Scientist: How does a nanobody grip a site where oily, aromatic side chains lie among acidic ones that prefer water? The target is a bacterial DUF2185 domain-containing protein.

Its sequence is: MKKFFILGEQIKQLVPSDLGGCFITDRVAVDGQKIGYMYREEADRPEDSGWRFFSGDESQDYIDDLSHTGVYAVNTAANYDPDIIPYLDTPAPCMFEKVDGSHSYQKVESWS

The starting nanobody is: EVQLVESGGGLVQAGGSLRLSCVASGITSLSAFMAWYRQPPGNERDWVATIIASFKDYADSVKGRFTVSRDNAKNTLYLQMNSLEPEDTATYYCWDRFRKIWGQGTLVTVSS

The two are predicted to dock like this:
């Protein structure tokens, strides 16, 4: 049984519930790391927001083991790291990384 | 110590294909947050492709021609380059976005 970093009764309503579901790795949801990377992909189902959230220190082998990733409401992700909130209405596809030492994200792309 | 070493570069005719490899050592698994950049002669380093978990994105100039992938069993990141053009001539680098480390680079020269 996983011991989540934030208990369900401690989850506050920070964003609308109709934003849908997302994936969050256990580095965030269990180990309590902040969200260092996130992307939104086109989703096949209306209940899936397309958002996928990561701490940023995950290896690919860690992510390939599906037991390390859970399905959550987007509101739960916002509770783990409220810094994501201003970006949640960005349309798919998009990819963001947290700027070192800040509360802001930048798009992951070549920009001189 | 973690090191990235690119290989697979060389001289190729326009319209041809190459597959670049980036091998990581000093770790048991690649970071999930990897990218390819290139530096044309006399120019700045430009973003080419990003892979975050299974999500992939590409610079407009290479979209549809280049594919990023990985083989975690070999700790190797790949860049498959098809329909090469002379403007693809550059030194190609892999980038571990989490660790902030560059490989040594592999030169690709595309002749007309």
């Amino acid at each position: 049984m996983k011991k989540f970093f934030i208990l369900g009764e401690q989850i506050k309503q920070l964003v609308p519930s109709d934003l849908g579901g997302c994936f969050i790795t256990d580095r965030v949801a269990v180990d309590g790391q902040k969200i260092g990377y996130m992307y939104r992909e086109e989703a096949d189902r209306p209940e899936d927001s397309g958002w996928r959230f990561f701490s940023g220190d995950e290896s690919q082998d860690y992510i390939d083991d599906l037991s390390h990733t859970g399905v959550y409401a987007v509101n739960t992700a916002a509770n783990y790291d409220p810094d994501i909130i201003p970006y949640l209405d960005t349309p798919a596809p998009c990819m963001f990384e947290k700027v070192d030492g800040s509360h802001s994200y930048q798009k992951v792309e070549s920009w001189s | 110590e973690v090191q990235l070493v690119e290989s697979g570069g060389g001289l190729v005719q326009a319209g041809g294909s190459l597959r670049l490899s980036c091998v990581a050592s000093g770790i048991t698994s690649l970071s999930a947050f990897m990218a390819w950049y290139r530096q044309p002669p006399g120019n700045e380093r430009d973003w080419v492709a990003t892979i975050i978990a299974s999500f992939k994105d590409y610079a407009d100039s290479v979209k549809g021609r280049f594919t990023v992938s990985r083989d975690n069993a070999k700790n190797t990141l790949y860049l498959q380059m098809n329909s090469l053009e002379p403007e693809d001539t550059a030194t190609y680098y892999c980038w571990d976005r989490f660790r902030k480390i560059w490989g040594q680079g592999t030169l690709v020269t595309v002749s007309s």

Colleague: It has to cover the nonpolar surface without stranding charges. Every structure and binding effect we discuss is computed, not measured. Each variant is compared with the template, the best design so far, and numbering runs sequentially along each chain, not by an antibody scheme.

Scientist: In the binder's CDR2 loop, Phe55 rests against target Tyr39, Pro93 and Met95. How's predicted binding affected by Phe55Ile?

Colleague: Negatively. No reliable pose emerges, but this template may need the ring's breadth to span those residues.

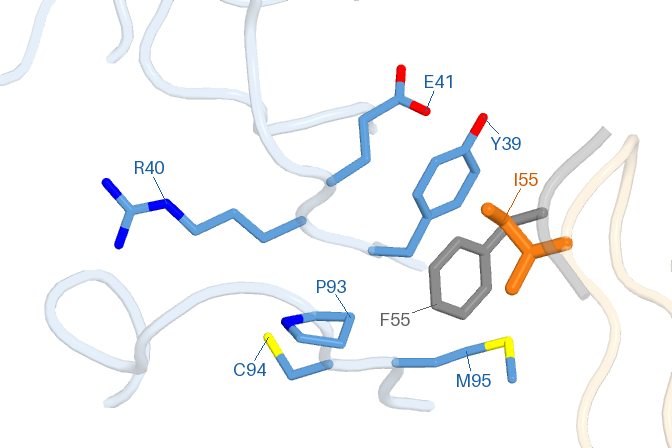
Phe55Ile is shown near target Tyr39, Pro93 and Met95, with the old side chain gray, the new one orange and target residues blue. The close-ups each come from a single predicted structure, whose polar contacts are dashed; the text counts only contacts that most of the models share.

Scientist: Ile52 in CDR2 touches target Tyr37, Tyr39, Met95 and Val108. Describe the change in predicted affinity from Ile52Tyr.

Colleague: It falls sharply, and the binder's placement is uncertain. Tyrosine is probably too bulky among those neighbors.

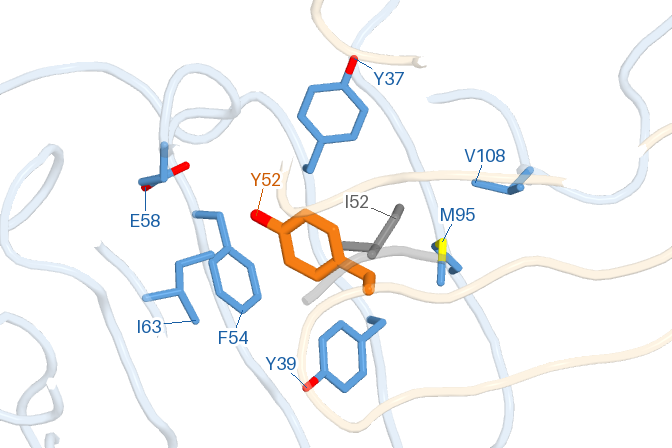
Ile52Tyr is shown among target Tyr37, Tyr39, Met95 and Val108.

Scientist: Ala32 in CDR1 hydrogen-bonds to target Glu58, backbone to backbone. Is Ala32Leu an upgrade?

Colleague: No, a large predicted downgrade, without a dependable pose. A bigger side chain may hold the backbones apart.

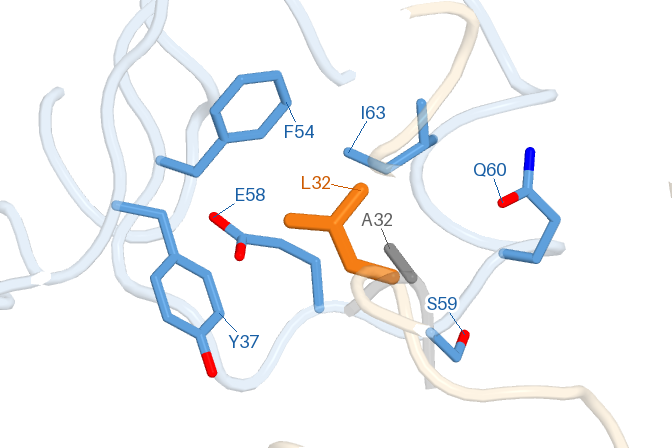
Ala32Leu appears beside target Glu58, Ser59 and Gln60.

Scientist: Phe33 in CDR1 lies against target Tyr37, Phe54, Gly56 and Glu58. How's binding affected by Phe33Leu?

Colleague: Negatively, in the prediction. The new contacts are unclear, but leucine likely fits this aromatic patch less well than a flat ring.

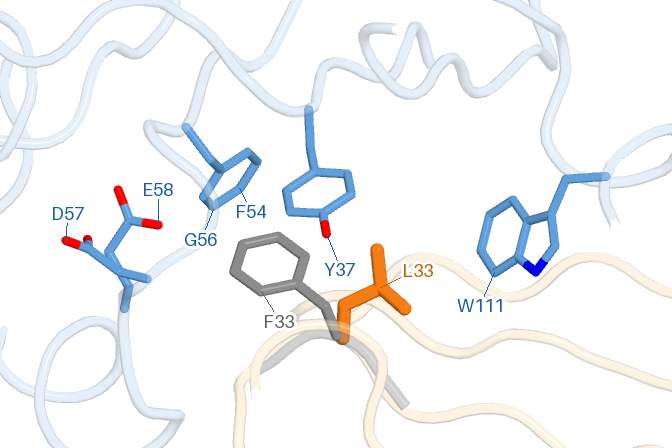
Phe33Leu is shown with target Tyr37, Phe54 and Gly56.

Scientist: Leu30 in CDR1 shares a backbone hydrogen bond with target Gln60. What does Leu30Arg do to affinity?

Colleague: Predicted affinity drops steeply, and no trustworthy pose results. A backbone contact doesn't explain that, though nearby acids evidently don't guarantee that a positive charge helps.

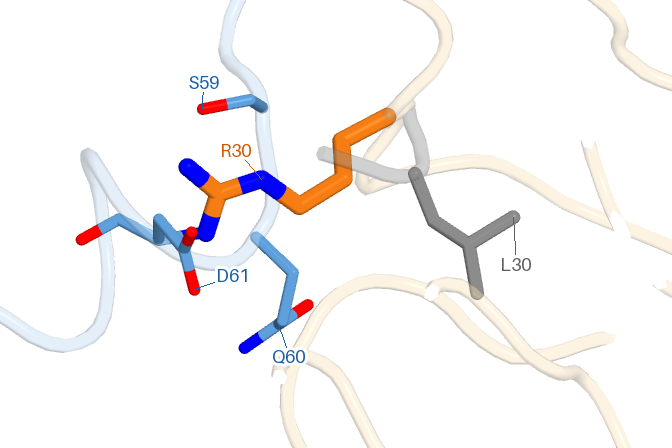
Leu30Arg is laid onto the template's pose near target Ser59, Gln60 and Asp61.

Scientist: In CDR2, Ala53 contacts target Phe54 and Ile63, while binder Asp57 grazes target Met95. Is Ala53Val+Asp57Ser an upgrade?

Colleague: Yes, a predicted upgrade, and it becomes the template. Val53 keeps both partners, and Ser57 hydrogen-bonds to the backbone of target Ser110. Binder Phe55 gains target Trp111, Asn72 takes over target Asp61 from Ser29, and Leu30 loses its backbone bond. Fuller packing or one less negative charge could help, but neither substitution is isolated.

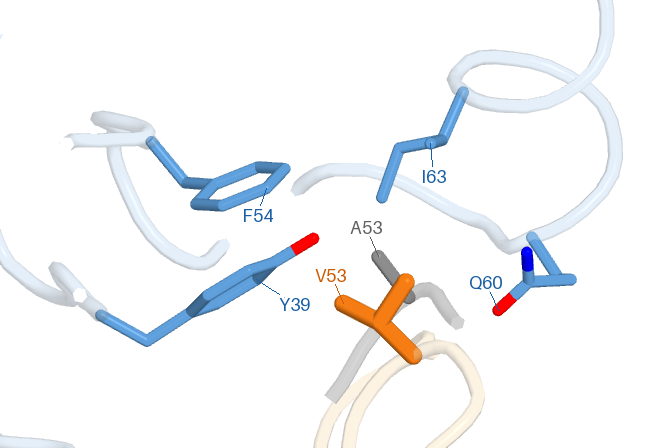
Ala53Val appears near target Tyr39, Phe54 and Ile63.

Scientist: Binder Phe55 now touches target Tyr39, Met95 and Trp111. How's predicted binding affected by Phe55Ile here?

Colleague: Positively, so it's carried forward. Ile55 keeps those partners, while binder Ala32 reaches target Gln60, and binder Ser57 and Tyr58 gain hydrogen bonds to target Glu109 and Ser112. The same substitution hurts the starting design, so the neighboring changes probably alter what fits here.

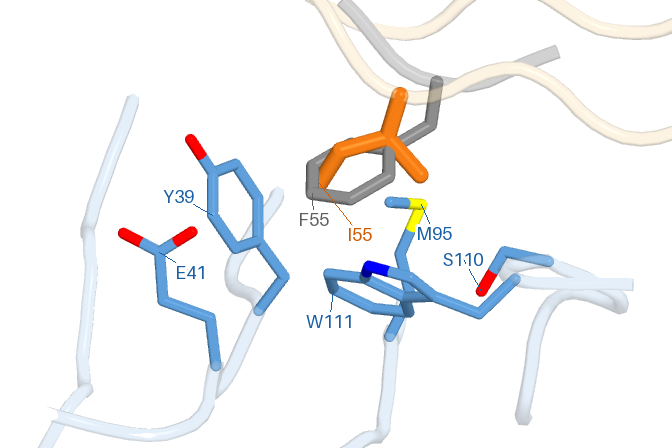
Phe55Ile is shown with target Tyr39, Met95 and Trp111.

Scientist: Binder Ile52 sits against target Tyr37 and Met95. Describe the effect of Ile52Met.

Colleague: Predicted affinity falls. Methionine keeps both and adds target Val108, but binder Ala32 loses target Gln60, and contacts with target Ser112 disappear. The longer side chain may nudge the binder out of position.

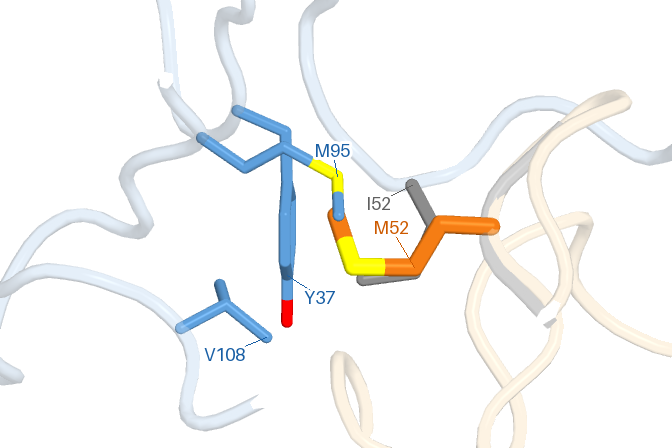
Ile52Met appears among target Tyr37, Met95 and Val108.

Scientist: Binder Phe33 covers target Tyr37, Phe54 and Gly56. Is Phe33Tyr an upgrade?

Colleague: No, a severe computed downgrade, with the pose unresolved. The added hydroxyl may lack room or a hydrogen-bonding partner.

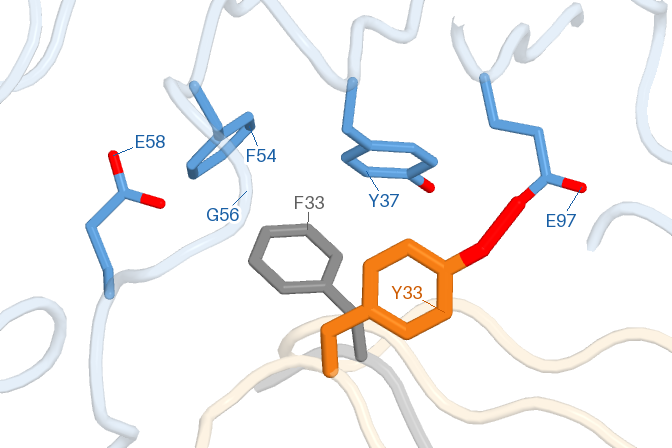
Phe33Tyr is shown beside target Tyr37, Phe54 and Gly56.

Scientist: Phe98 in CDR3 touches target Tyr37, Gly56 and Asp57, sharing the first two with binder Phe33. How's binding affected by Phe33Ala+Phe98Ser?

Colleague: Very negatively, as modelled, and no convincing complex forms. Removing both rings probably strips away too much nonpolar contact, though their shares can't be separated.

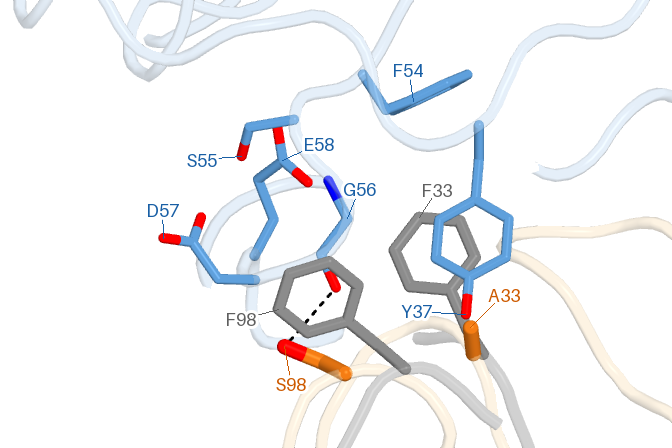
Phe33Ala+Phe98Ser appears with target Tyr37, Phe54, Gly56 and Asp57.

Scientist: Ser29 in CDR1 only brushes target Ser59 and Asp61, while Phe33 covers the aromatic patch. Describe the affinity change from Ser29Ile+Phe33Leu.

Colleague: Predicted affinity falls a long way, leaving the pose in doubt. Phe33Leu alone hurts the starting design, so it likely contributes; isoleucine's part is unknown.

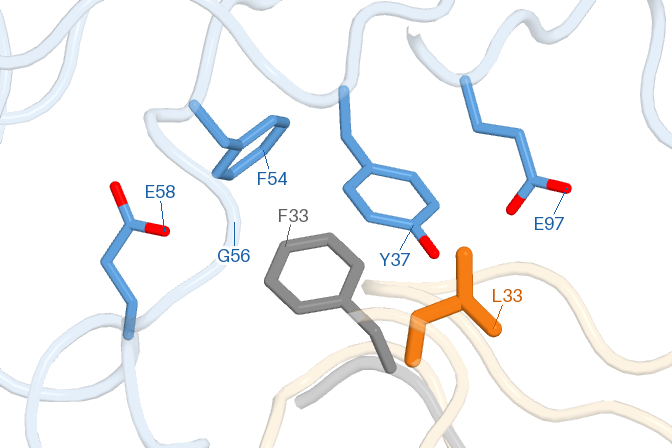
Phe33Leu is laid onto the template's pose near target Tyr37, Phe54 and Gly56.

Scientist: Arg97 in CDR3 forms a salt bridge with target Glu97. Is Arg97Asn an upgrade?

Colleague: No, a major predicted downgrade. There's no reliable structure to inspect, but short, neutral asparagine can't replace the charge pair, which is the likely cost.

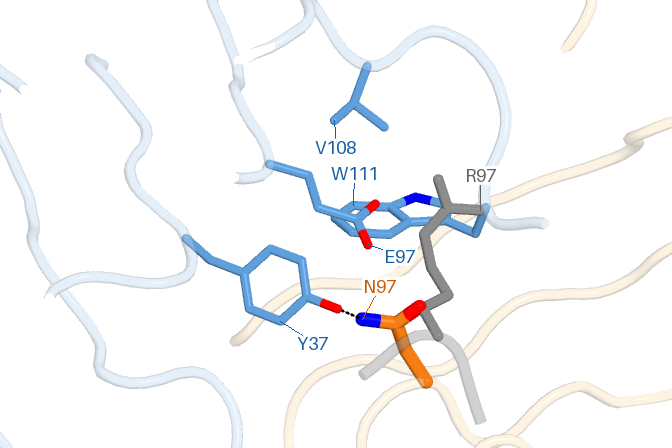
Arg97Asn is shown near target Tyr37, Glu97 and Val108.

Scientist: Binder Phe98 lies on target Tyr37, Gly56 and Asp57. How's predicted binding affected by Phe98Pro?

Colleague: Positively, and proline joins the template. It keeps target Tyr37 and Gly56, while binder Asn72 gains target Asp61 and binder Tyr58 loses its bond to target Ser112. Proline restricts the backbone, so it may hold CDR3 in a suitable shape.

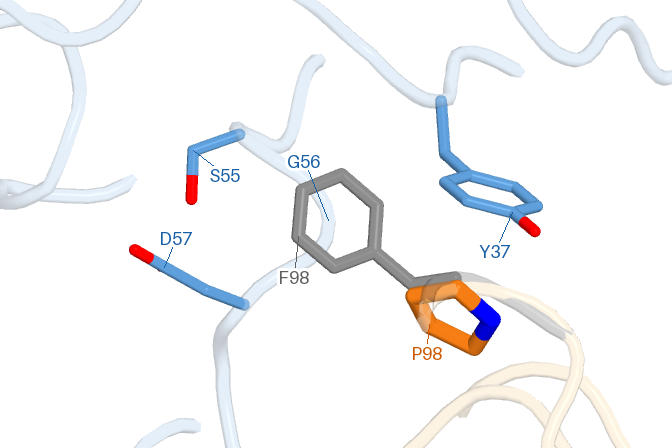
Phe98Pro appears beside target Tyr37, Gly56 and Asp57.

Scientist: Binder Phe33 still meets target Tyr37, Phe54 and Gly56. Describe what Phe33Val does.

Colleague: Predicted affinity falls heavily. Valine touches both aromatics but misses Gly56, and binder Ala32, Val53 and Asn72 each lose contact with a partner. It seems too small to seat the surrounding interface.

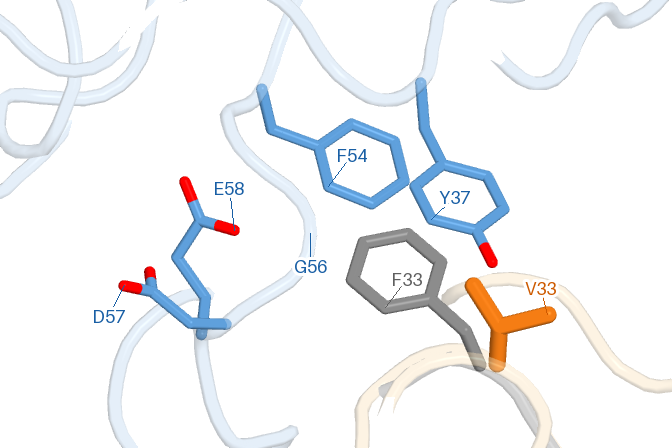
Phe33Val is shown with target Tyr37, Phe54 and Gly56.

Scientist: Binder Leu30 again has its backbone bond to target Gln60, and Ile52 touches target Met95. Is Leu30Arg+Ile52Leu an upgrade?

Colleague: No, a big predicted downgrade, with no settled pose. Leu30Arg is damaging alone in the starting design and could account for it, so Leu52 can't be judged.

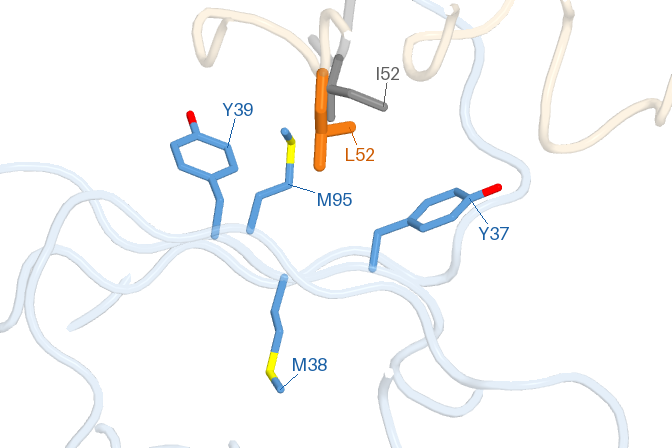
Ile52Leu appears near target Tyr37, Tyr39 and Met95.

Scientist: Binder Arg97 still pairs with target Glu97. How's binding affected by Arg97Leu?

Colleague: Very negatively, by the prediction. Leu97 touches target Tyr37 and hydrogen-bonds to it through its own backbone, and binder Ile52 gains target Tyr39. Those additions apparently can't repay the lost salt bridge.

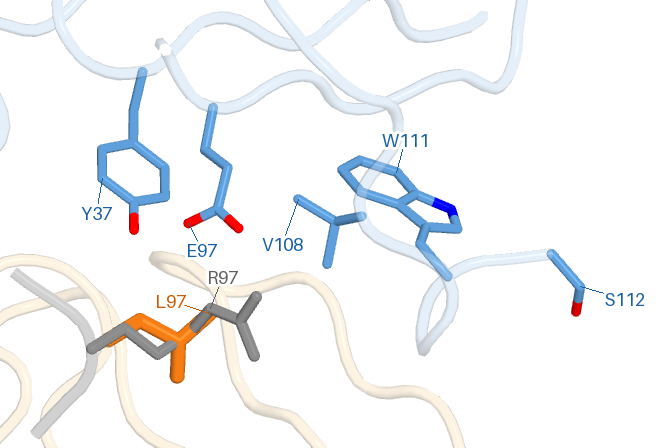
Arg97Leu is shown among target Tyr37, Glu97 and Val108.

Scientist: Binder Ile55 contacts target Tyr39 and Met95. Describe the change from Ile55Leu.

Colleague: Predicted affinity holds about steady, and the template keeps isoleucine. Leucine retains target Tyr39 and swaps Met95 for Trp111, plausibly an even trade of nonpolar contacts.

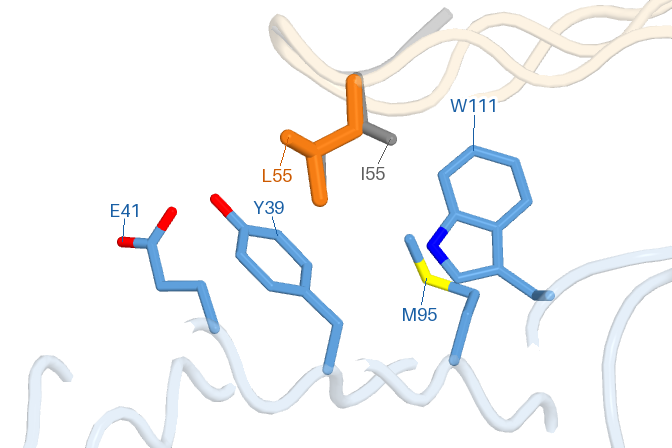
Ile55Leu appears with target Tyr39, Met95 and Trp111.

Scientist: With binder Phe33 on the aromatic patch and Arg97 paired with target Glu97, is Phe33Tyr+Arg97Gly an upgrade?

Colleague: No, a steep computed downgrade, without a credible pose. It combines a hydroxyl that is unfavorable alone with loss of the salt bridge, so both probably contribute.

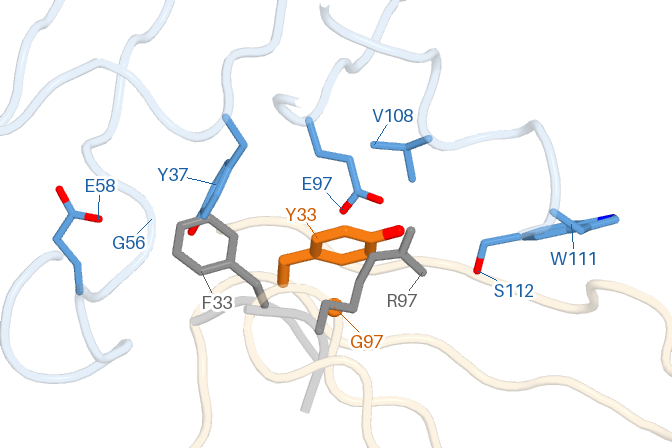
Phe33Tyr+Arg97Gly is shown near target Tyr37, Gly56 and Glu97.

Scientist: Which design comes out best overall?

Colleague: The one carrying Ala53Val+Phe55Ile+Asp57Ser+Phe98Pro. Its predicted binding is far better than the starting design's, and its interface is modelled with confidence.

Its sequence is: EVQLVESGGGLVQAGGSLRLSCVASGITSLSAFMAWYRQPPGNERDWVATIIVSIKSYADSVKGRFTVSRDNAKNTLYLQMNSLEPEDTATYYCWDRPRKIWGQGTLVTVSS

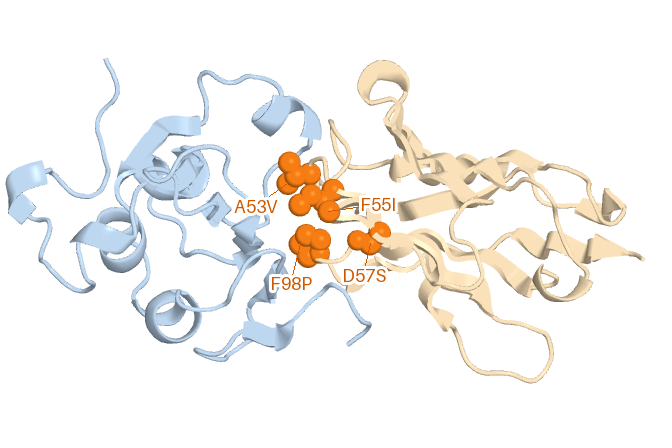
The whole final complex shows the target in pale blue, the binder in pale orange and the substituted side chains as orange spheres.

Scientist: So what does this target want from a binder?

Colleague: The predictions favor phenylalanine at binder position 33, over target Tyr37, Phe54 and Gly56, and arginine at 97, paired with target Glu97. In CDR2 they favor branched nonpolar side chains: Ile52 on target Met95, Val53 on target Tyr39, Phe54 and Ile63, and isoleucine or leucine at 55 on target Tyr39. Val53 is supported only together with Ser57, and the gain at 55 appears only with that pair present. Proline suits 98, while Leu30 and a small Ala32 are worth keeping where CDR1 bonds to the target's backbone.

They argue against shrinking or hydroxylating Phe33, removing the charge at 97, putting arginine at 30, or placing larger or longer side chains at 32 and 52. Fit seems to matter more than extra contacts, and a substitution that is unfavorable in one template can deserve another look once its neighbors change.